Designing a nanobody against MoaE

The nanobody covers a patch of the molybdenum cofactor biosynthesis protein MoaE from Candidatus Methanollivieraceae. This surface comprises the target's N-terminal strand, the acidic loop after it, and a neighboring helix and loops.

Target sequence: MTKITEEDFSIDEIVKKAKRRDIGAFVIYSGVVRDDRTKELDIGPADETAVEKLNEIREEAVKKFDIKSLDVVHRVGNLSVGENILLVVCGAAHRRDAFDACKFVIDEIKKKTPIHMEEIQEDAK

Starting nanobody: EVQLLESGGGLVQPGGSLRLSCAASGRTSRLFLMGWFRQAPGKGREFVATIGVLGGTPYYGDSVKGRFTISRDNSKNTAYLQMNSLRAEDTAVYYCAASHSYSDDKPSEESYSYWGQGTQVTVSS

Predicted structure:
């Protein structure tokens, strides 16, 4: 599943929906806004091809790795420290495939930047 | 804080065509999904079509596949519904809907936060 949303999301609910009898391992990446002199992040607007770019990354991962499920949820809007930005949930029969696929997806998202972000710094009023 | 304004409804003969428009105003930079529903007299609201503002494949209800085409113009914050080969059973009030969330799952009415007031389409001899 690919989701792009202004709303916060539940990691637990997404993982519960992804469970299948043929999945023995999940690898979950949770990206959040960290405190690095950043007051908030302005994430988006995503460009008109954001869904296509994310879907190409997911399709390539499914092609390259033996995974059973792959969910990507990307948040947009003005996000404060500690808020969720990106969730990647990789389900596979075995943990190595889930780890390898999850790393690949995260690396491709950072490289291709389907959704841009801009830091709003402290004292920058 | 998003307003949706439908237009293009009217009276048309069977086999005819109409093009509906839905113009969004207000906080449109984070609208990621737009769609159409319809409600005939005495019936529940039926899903017609949806399109991702950030890309993705359009989705159609079974009763309109092959006859209706949804499209978008992001420079105008507008979605269009091209309705061809109209039938009497297409007579309904057509509602535009929009969301701050995109998902590639099949949308339900609960997927949309904003609704237009509707435009009447009547297909009659």
């Amino acid at each position: 599943m690919t989701k792009i949303t202004e709303e916060d999301f539940s990691i637990d609910e997404i993982v519960k929906k992804a469970k299948r009898r043929d999945i023995g391992a999940f690898v979950i990446y949770s990206g959040v806004v960290r405190d690095d002199r950043t007051k908030e992040l302005d994430i988006g607007p995503a460009d008109e091809t954001a869904v296509e770019k994310l879907n190409e990354i997911r399709e390539e991962a499914v092609k390259k790795f033996d995974i059973k499920s792959l969910d990507v949820v990307h948040r947009v809007g003005n996000l404060s420290v500690g808020e969720n930005i990106l969730l990647v949930v990789c389900g596979a029969a075995h943990r190595r495939d889930a780890f390898d696929a999850c790393k690949f997806v995260i690396d491709e998202i950072k490289k291709k930047t389907p959704i841009h972000m801009e830091e709003i710094q402290e004292d920058a009023k | 804080e998003v307003q949706l304004l439908e237009s293009g409804g009217g009276l048309v003969q069977p086999g005819g065509s109409l093009r509906l428009s839905c113009a969004a105003s207000g906080r449109t930079s984070r609208l990621f999904l737009m769609g159409w529903f319809r409600q005939a007299p005495g019936k529940g609201r039926e899903f017609v079509a949806t399109i991702g503002v950030l890309g993705g494949t359009p989705y159609y209800g079974d009763s309109v596949k092959g006859r209706f085409t949804i499209s978008r113009d992001n420079s105008k914050n507008t979605a269009y519904l091209q309705m061809n080969s109209l039938r009497a059973e297409d007579t309904a009030v057509y509602y535009c809907a929009a969301s701050h969330s995109y998902s590639d799952d099949k949308p339900s009415e609960e997927s949309y936060s904003y609704w237009g007031q509707g435009t009447q389409v009547t297909v009659s001899s």

All structures here are predicted, and effects on binding are judged by computation rather than measured. Numbering runs sequentially along each chain, not by an antibody scheme. Each round makes swaps in the parent, the best design so far.

1. Problem: What does S29T + Y102N do in CDR1 and CDR3? Solution: The variant is predicted to bind far worse, with no reliable pose. Binder Ser29 has no steady contact, whereas Tyr102 pairs its backbone with target Ile4 and rests against target Val51. Losing the ring is the likelier cause, though the swaps are not separated.

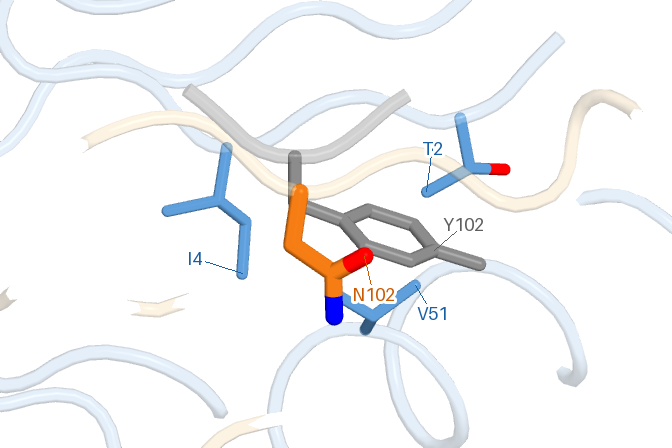
Y102N near target Thr2, Ile4 and Val51, with the old side chain gray, the new one orange and target residues blue. In every panel, a dashed line is a polar contact in that particular model; the text counts only contacts that most of the models share.

2. Problem: How does R27L + F32W + Y102E fare? Solution: It is predicted to bind far worse, and its placement is uncertain. In the parent, Arg27 forms a salt bridge with target Glu6, and Phe32 lies against target Ile4 and Val76. Removing that charge, enlarging that ring or putting an acid beside target Val51 could each hurt.

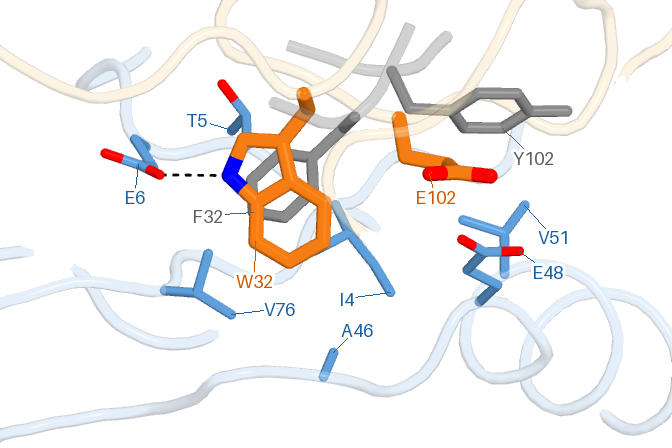
F32W + Y102E with target Ile4, Glu48, Val51 and Val76.

3. Problem: What follows from R27E + R30P + D104G? Solution: This design is predicted to bind far worse and finds no dependable pose. Both parent arginines pair with target Glu6, Arg30 also with target Asp42, and binder Asp104 with target Arg58. The swaps remove all these charge pairs, and proline and glycine may also disturb the loops.

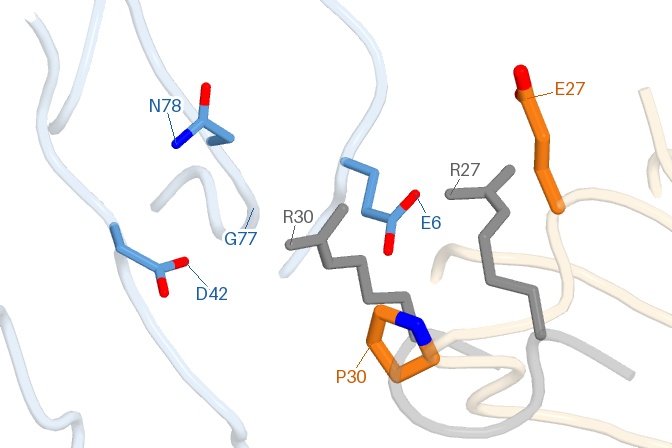
R27E + R30P with target Glu6, Asp42 and Gly77.

4. Problem: Does S101D + S103F in CDR3 help or hurt? Solution: The pair is predicted to bind far worse, leaving no trustworthy complex. Binder Ser101 hydrogen-bonds to target Thr5, while Ser103 grazes the target's first three residues. An acid near target Glu6 may be repelled, and a large ring may not fit along the strand.

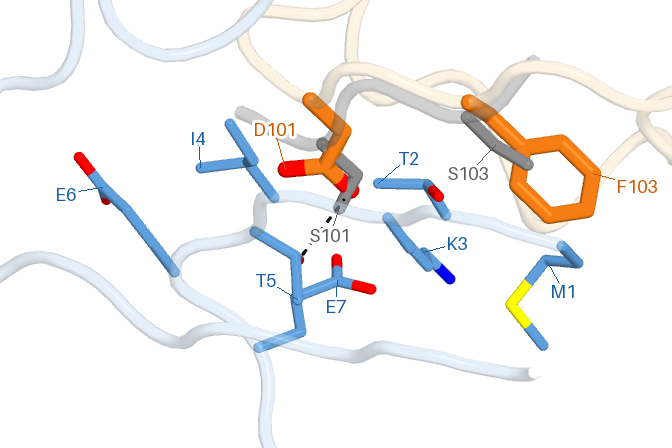
S101D + S103F along target Met1 to Glu7.

5. Problem: What about V53I alone, in CDR2? Solution: It is predicted to bind far worse. Binder Val53 only brushes target Glu48, and the isoleucine variant cannot be placed reliably. The contacts do not explain so large an effect from one added carbon.

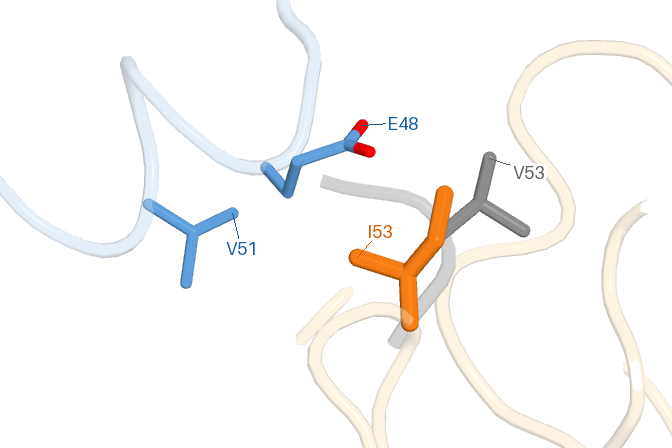
V53I beside target Glu48 and Val51.

6. Problem: How does F32M + V53R compare with the parent? Solution: The variant is predicted to bind worse, with an uncertain pose. Binder Arg53 could in principle pair with target Glu48, but no such bond is established. Flexible methionine may cover target Ile4 and Val76 less well than the flat ring it replaces.

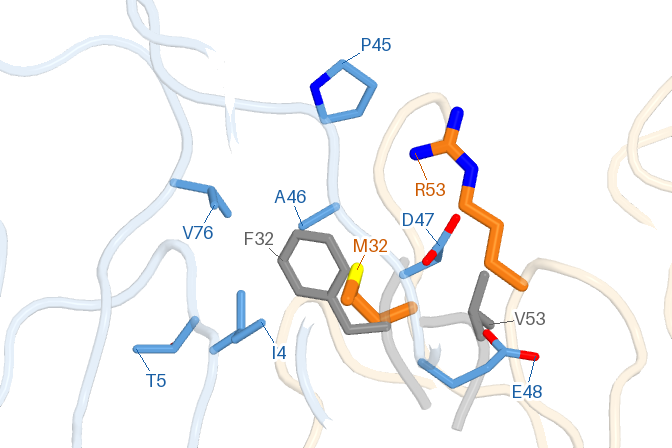
F32M + V53R with target Ile4, Asp47, Glu48 and Val76.

7. Problem: What does D104Y + D105W + S113T do in CDR3? Solution: The result is predicted to bind far worse and lacks a credible pose. Both binder aspartates lie against target Met1, and Asp104 also bonds to target Thr2 and Arg58. Binder Ser113 hardly reaches target Glu7, so the bulky aromatics seem the likelier trouble.

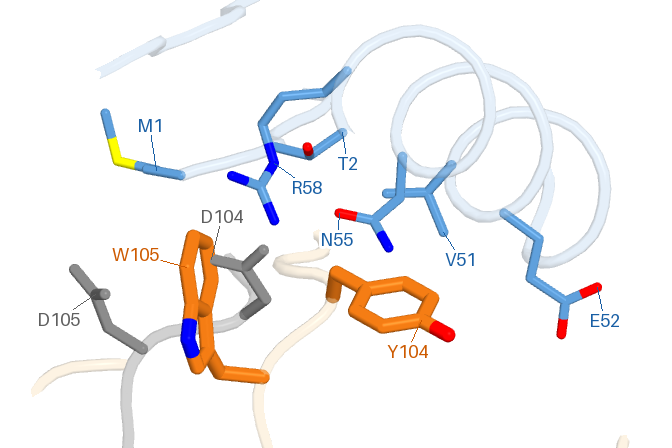
D104Y + D105W with target Met1, Thr2, Asn55 and Arg58.

8. Problem: What happens with R27Q + G55S + S103G, one swap in each CDR? Solution: This combination is predicted to bind far worse, and its position is unresolved. It gives up the salt bridge from binder Arg27 to target Glu6. Binder Gly55 and Ser103 touch the target only lightly, so any harm there may come through loop shape.

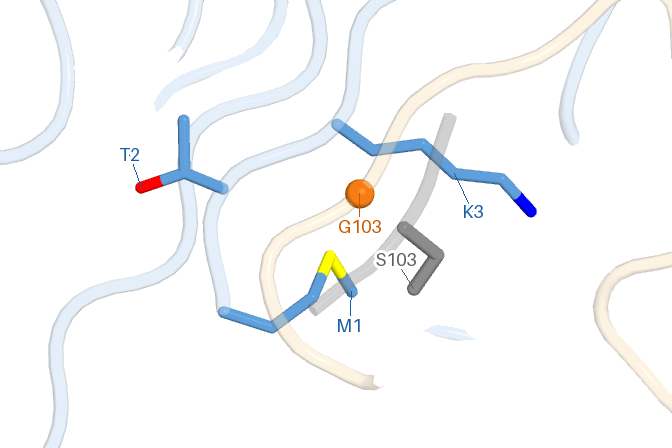
S103G beside target Met1, Thr2 and Lys3.

9. Problem: How does D105E in CDR3 fare? Solution: It is predicted to bind better and becomes the parent. Binder Glu105 keeps the aspartate's contact with target Met1 and adds a salt bridge to target Lys17. The extra carbon probably lets the same charge reach the lysine.

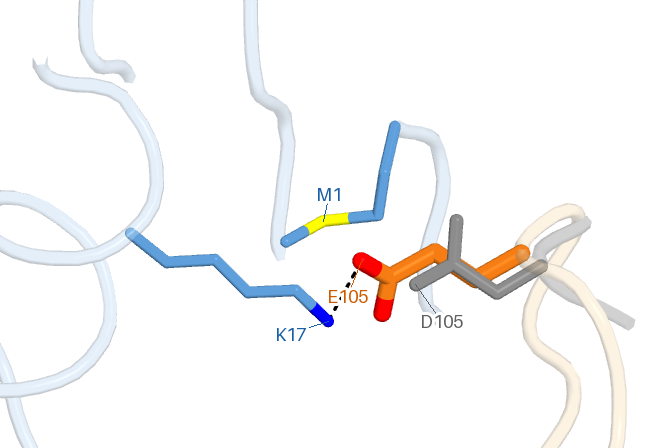
D105E with target Met1 and Lys17.

10. Problem: What comes of R27Y + G55L + S103N? Solution: The design is predicted to bind far worse, with no reliable arrangement on the target. Tyrosine cannot replace the salt bridge to target Glu6, and leucine adds bulk where glycine skims target Glu48 and Val51. The share of each swap, including the asparagine beside the target strand, is unknown.

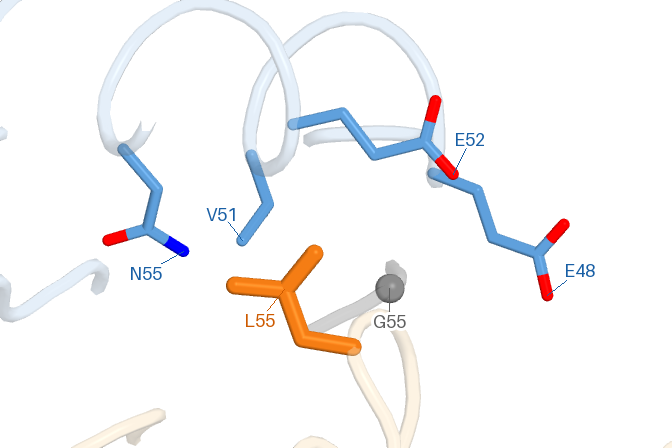
G55L with target Glu48, Val51, Glu52 and Asn55.

11. Problem: What does G55L do by itself in CDR2? Solution: Alone, it too is predicted to bind far worse. Binder Leu55 settles against target Glu48, and binder Ser103 and Ser113 gain contacts with target Lys3 and Glu7, respectively. However, binder Phe32 and Leu54 leave target Pro45, and Leu54 also leaves target Val51. The added bulk appears to shift the interface at a cost the new contacts do not repay.

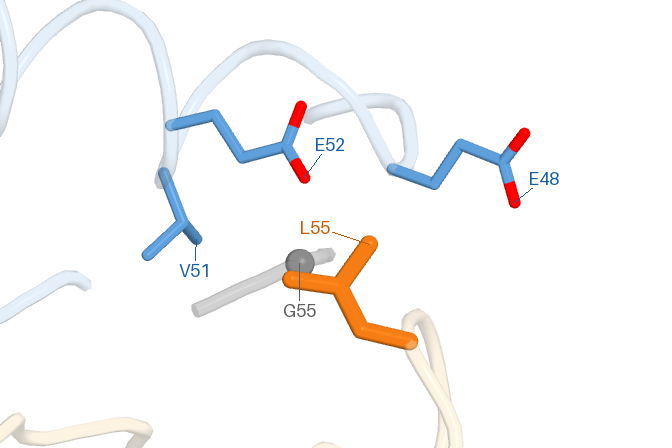
G55L beside target Glu48, Val51 and Glu52.

12. Problem: Does V53I + H100R + D104N, across CDR2 and CDR3, help or hurt? Solution: The trio is predicted to bind better and is carried forward. Where the parent's His100 only rests against target Glu6, Arg100 adds a salt bridge and a backbone hydrogen bond, a natural fit for this acidic loop. Binder Asn104 keeps the bonds to target Thr2, trading contacts with target Met1 and Arg58 for a hydrogen bond to target Asn55. Binder Ile53, Leu54 and Phe32 now meet target Asp47, and the first two bond through their backbones to target Glu48, while packing on target Pro45 is lost, as is that of Leu54 on target Val51. No swap can be credited alone, and round 5 suggests that V53I either depends on its context or is outweighed here.

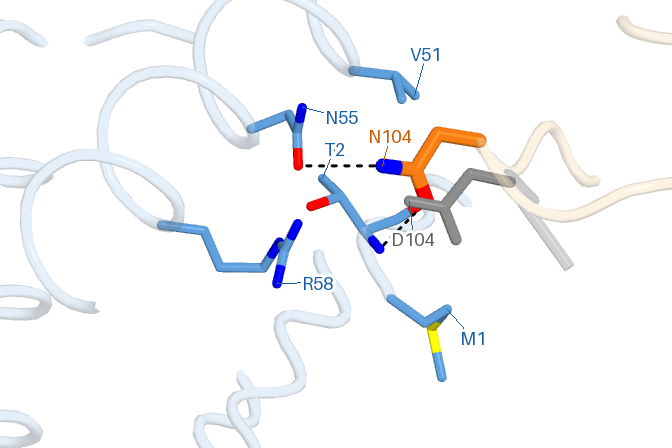
D104N with target Met1, Thr2, Asn55 and Arg58.

13. Problem: What is the effect of N104Y in CDR3? Solution: The tyrosine variant is predicted to bind worse. It keeps the backbone pairing with target Thr2 and leans on target Val51 and Asn55, but loses asparagine's side-chain hydrogen bonds to Thr2 and Asn55. Binder Ser103 also releases the strand, although binder Ser101 and Glu105 gain contacts there. A compact polar group seems to suit this spot better than a ring.

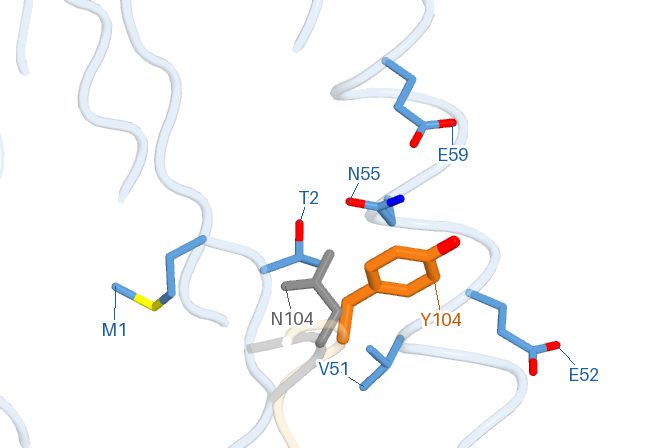
N104Y with target Thr2, Val51 and Asn55.

14. Problem: How does R27Q + S103D turn out? Solution: It is predicted to bind far worse, and no convincing pose emerges. In this parent, Ser103 hydrogen-bonds to the backbone of target Thr2 and touches target Lys3. Aspartate might seem suited to that lysine, but it replaces the serine hydroxyl, while glutamine forfeits a salt bridge to target Glu6. Either could be responsible.

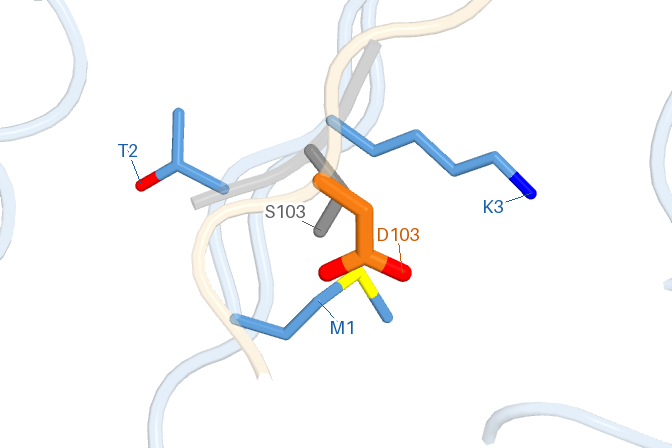
S103D beside target Met1, Thr2 and Lys3.

15. Problem: What about F32I + R100N + E105D? Solution: This variant is predicted to bind far worse and cannot be placed with confidence. It removes the ring covering target Ile4, Asp47 and Val76, drops a positive partner of target Glu6, and shortens the acid beside target Met1, reversing round 9. All three may contribute.

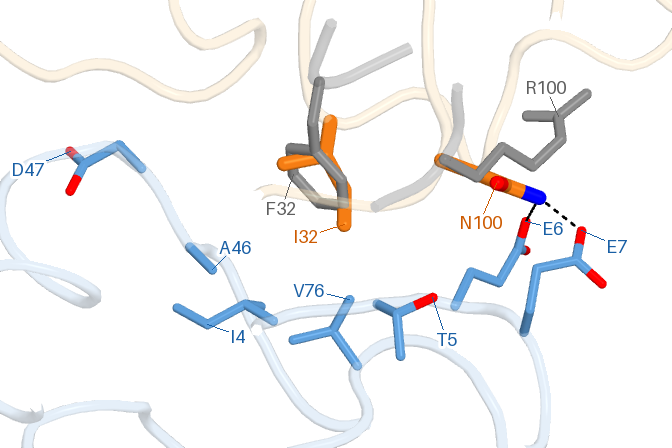
F32I + R100N with target Ile4, Glu6, Asp47 and Val76.

16. Problem: What does L54I + G56I do in CDR2? Solution: The pair is predicted to bind better and is kept. Binder Ile54 preserves leucine's contacts with target Asp47 and Glu48, and binder Ile56 presses against that glutamate, which glycine scarcely reaches. The backbone of binder Gly55 gains a hydrogen bond to target Glu48, while binder Ser103 loses its bond to target Thr2. Closer wrapping of Glu48 plausibly explains the gain, though neither swap is tested alone.

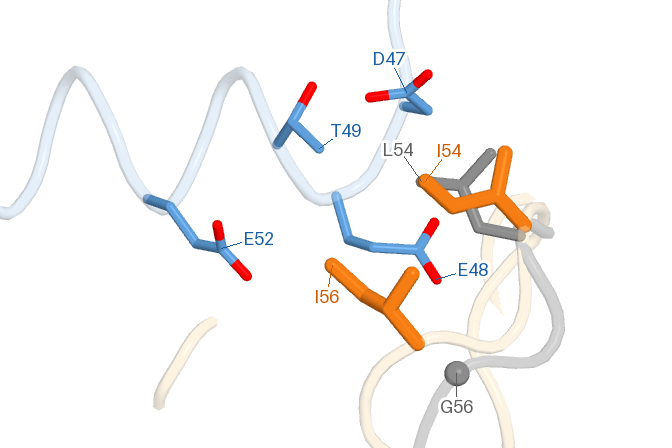
L54I + G56I with target Asp47, Glu48, Thr49 and Glu52.

The best design comes from round 16 and carries V53I + L54I + G56I + H100R + D104N + D105E. It is predicted to bind far better than the start, with a confidently modelled interface.

Final nanobody: EVQLLESGGGLVQPGGSLRLSCAASGRTSRLFLMGWFRQAPGKGREFVATIGIIGITPYYGDSVKGRFTISRDNSKNTAYLQMNSLRAEDTAVYYCAASRSYSNEKPSEESYSYWGQGTQVTVSS

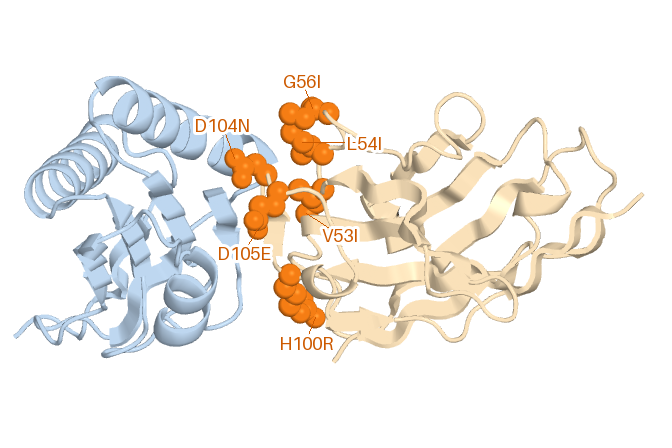
The whole final complex, with the target pale blue, the binder pale orange and side chains that differ from the start as orange spheres.

What does this target want from a binder? The predictions favor a CDR3 that runs along the target's N-terminal strand, with binder positions 100, 102 and 104 pairing their backbones with target Glu6, Ile4 and Thr2. The favored binder has aromatic Tyr102 over target Ile4 and Val51, small serines at 101 and 103, and hydrogen-bonding Asn104. Glutamate is preferred to aspartate at binder position 105, although its salt bridge to target Lys17 does not persist in the final model.

They also favor positive charge around target Glu6, from binder Arg27, Arg30 and Arg100, and binder Phe32 on target Ile4 and Val76. In CDR2, isoleucines at 53, 54 and 56 flank Gly55, covering target Asp47 and Glu48 while the loop's backbone bonds to the latter.

The clearest things to avoid, from single swaps, are leucine at binder position 55, tyrosine at 104, and V53I alone in the starting design. Replacing the arginines, Phe32, Tyr102, Ser101 or Ser103 of the binder also accompanies worse predicted binding, but only in combined swaps, so their individual importance remains an inference.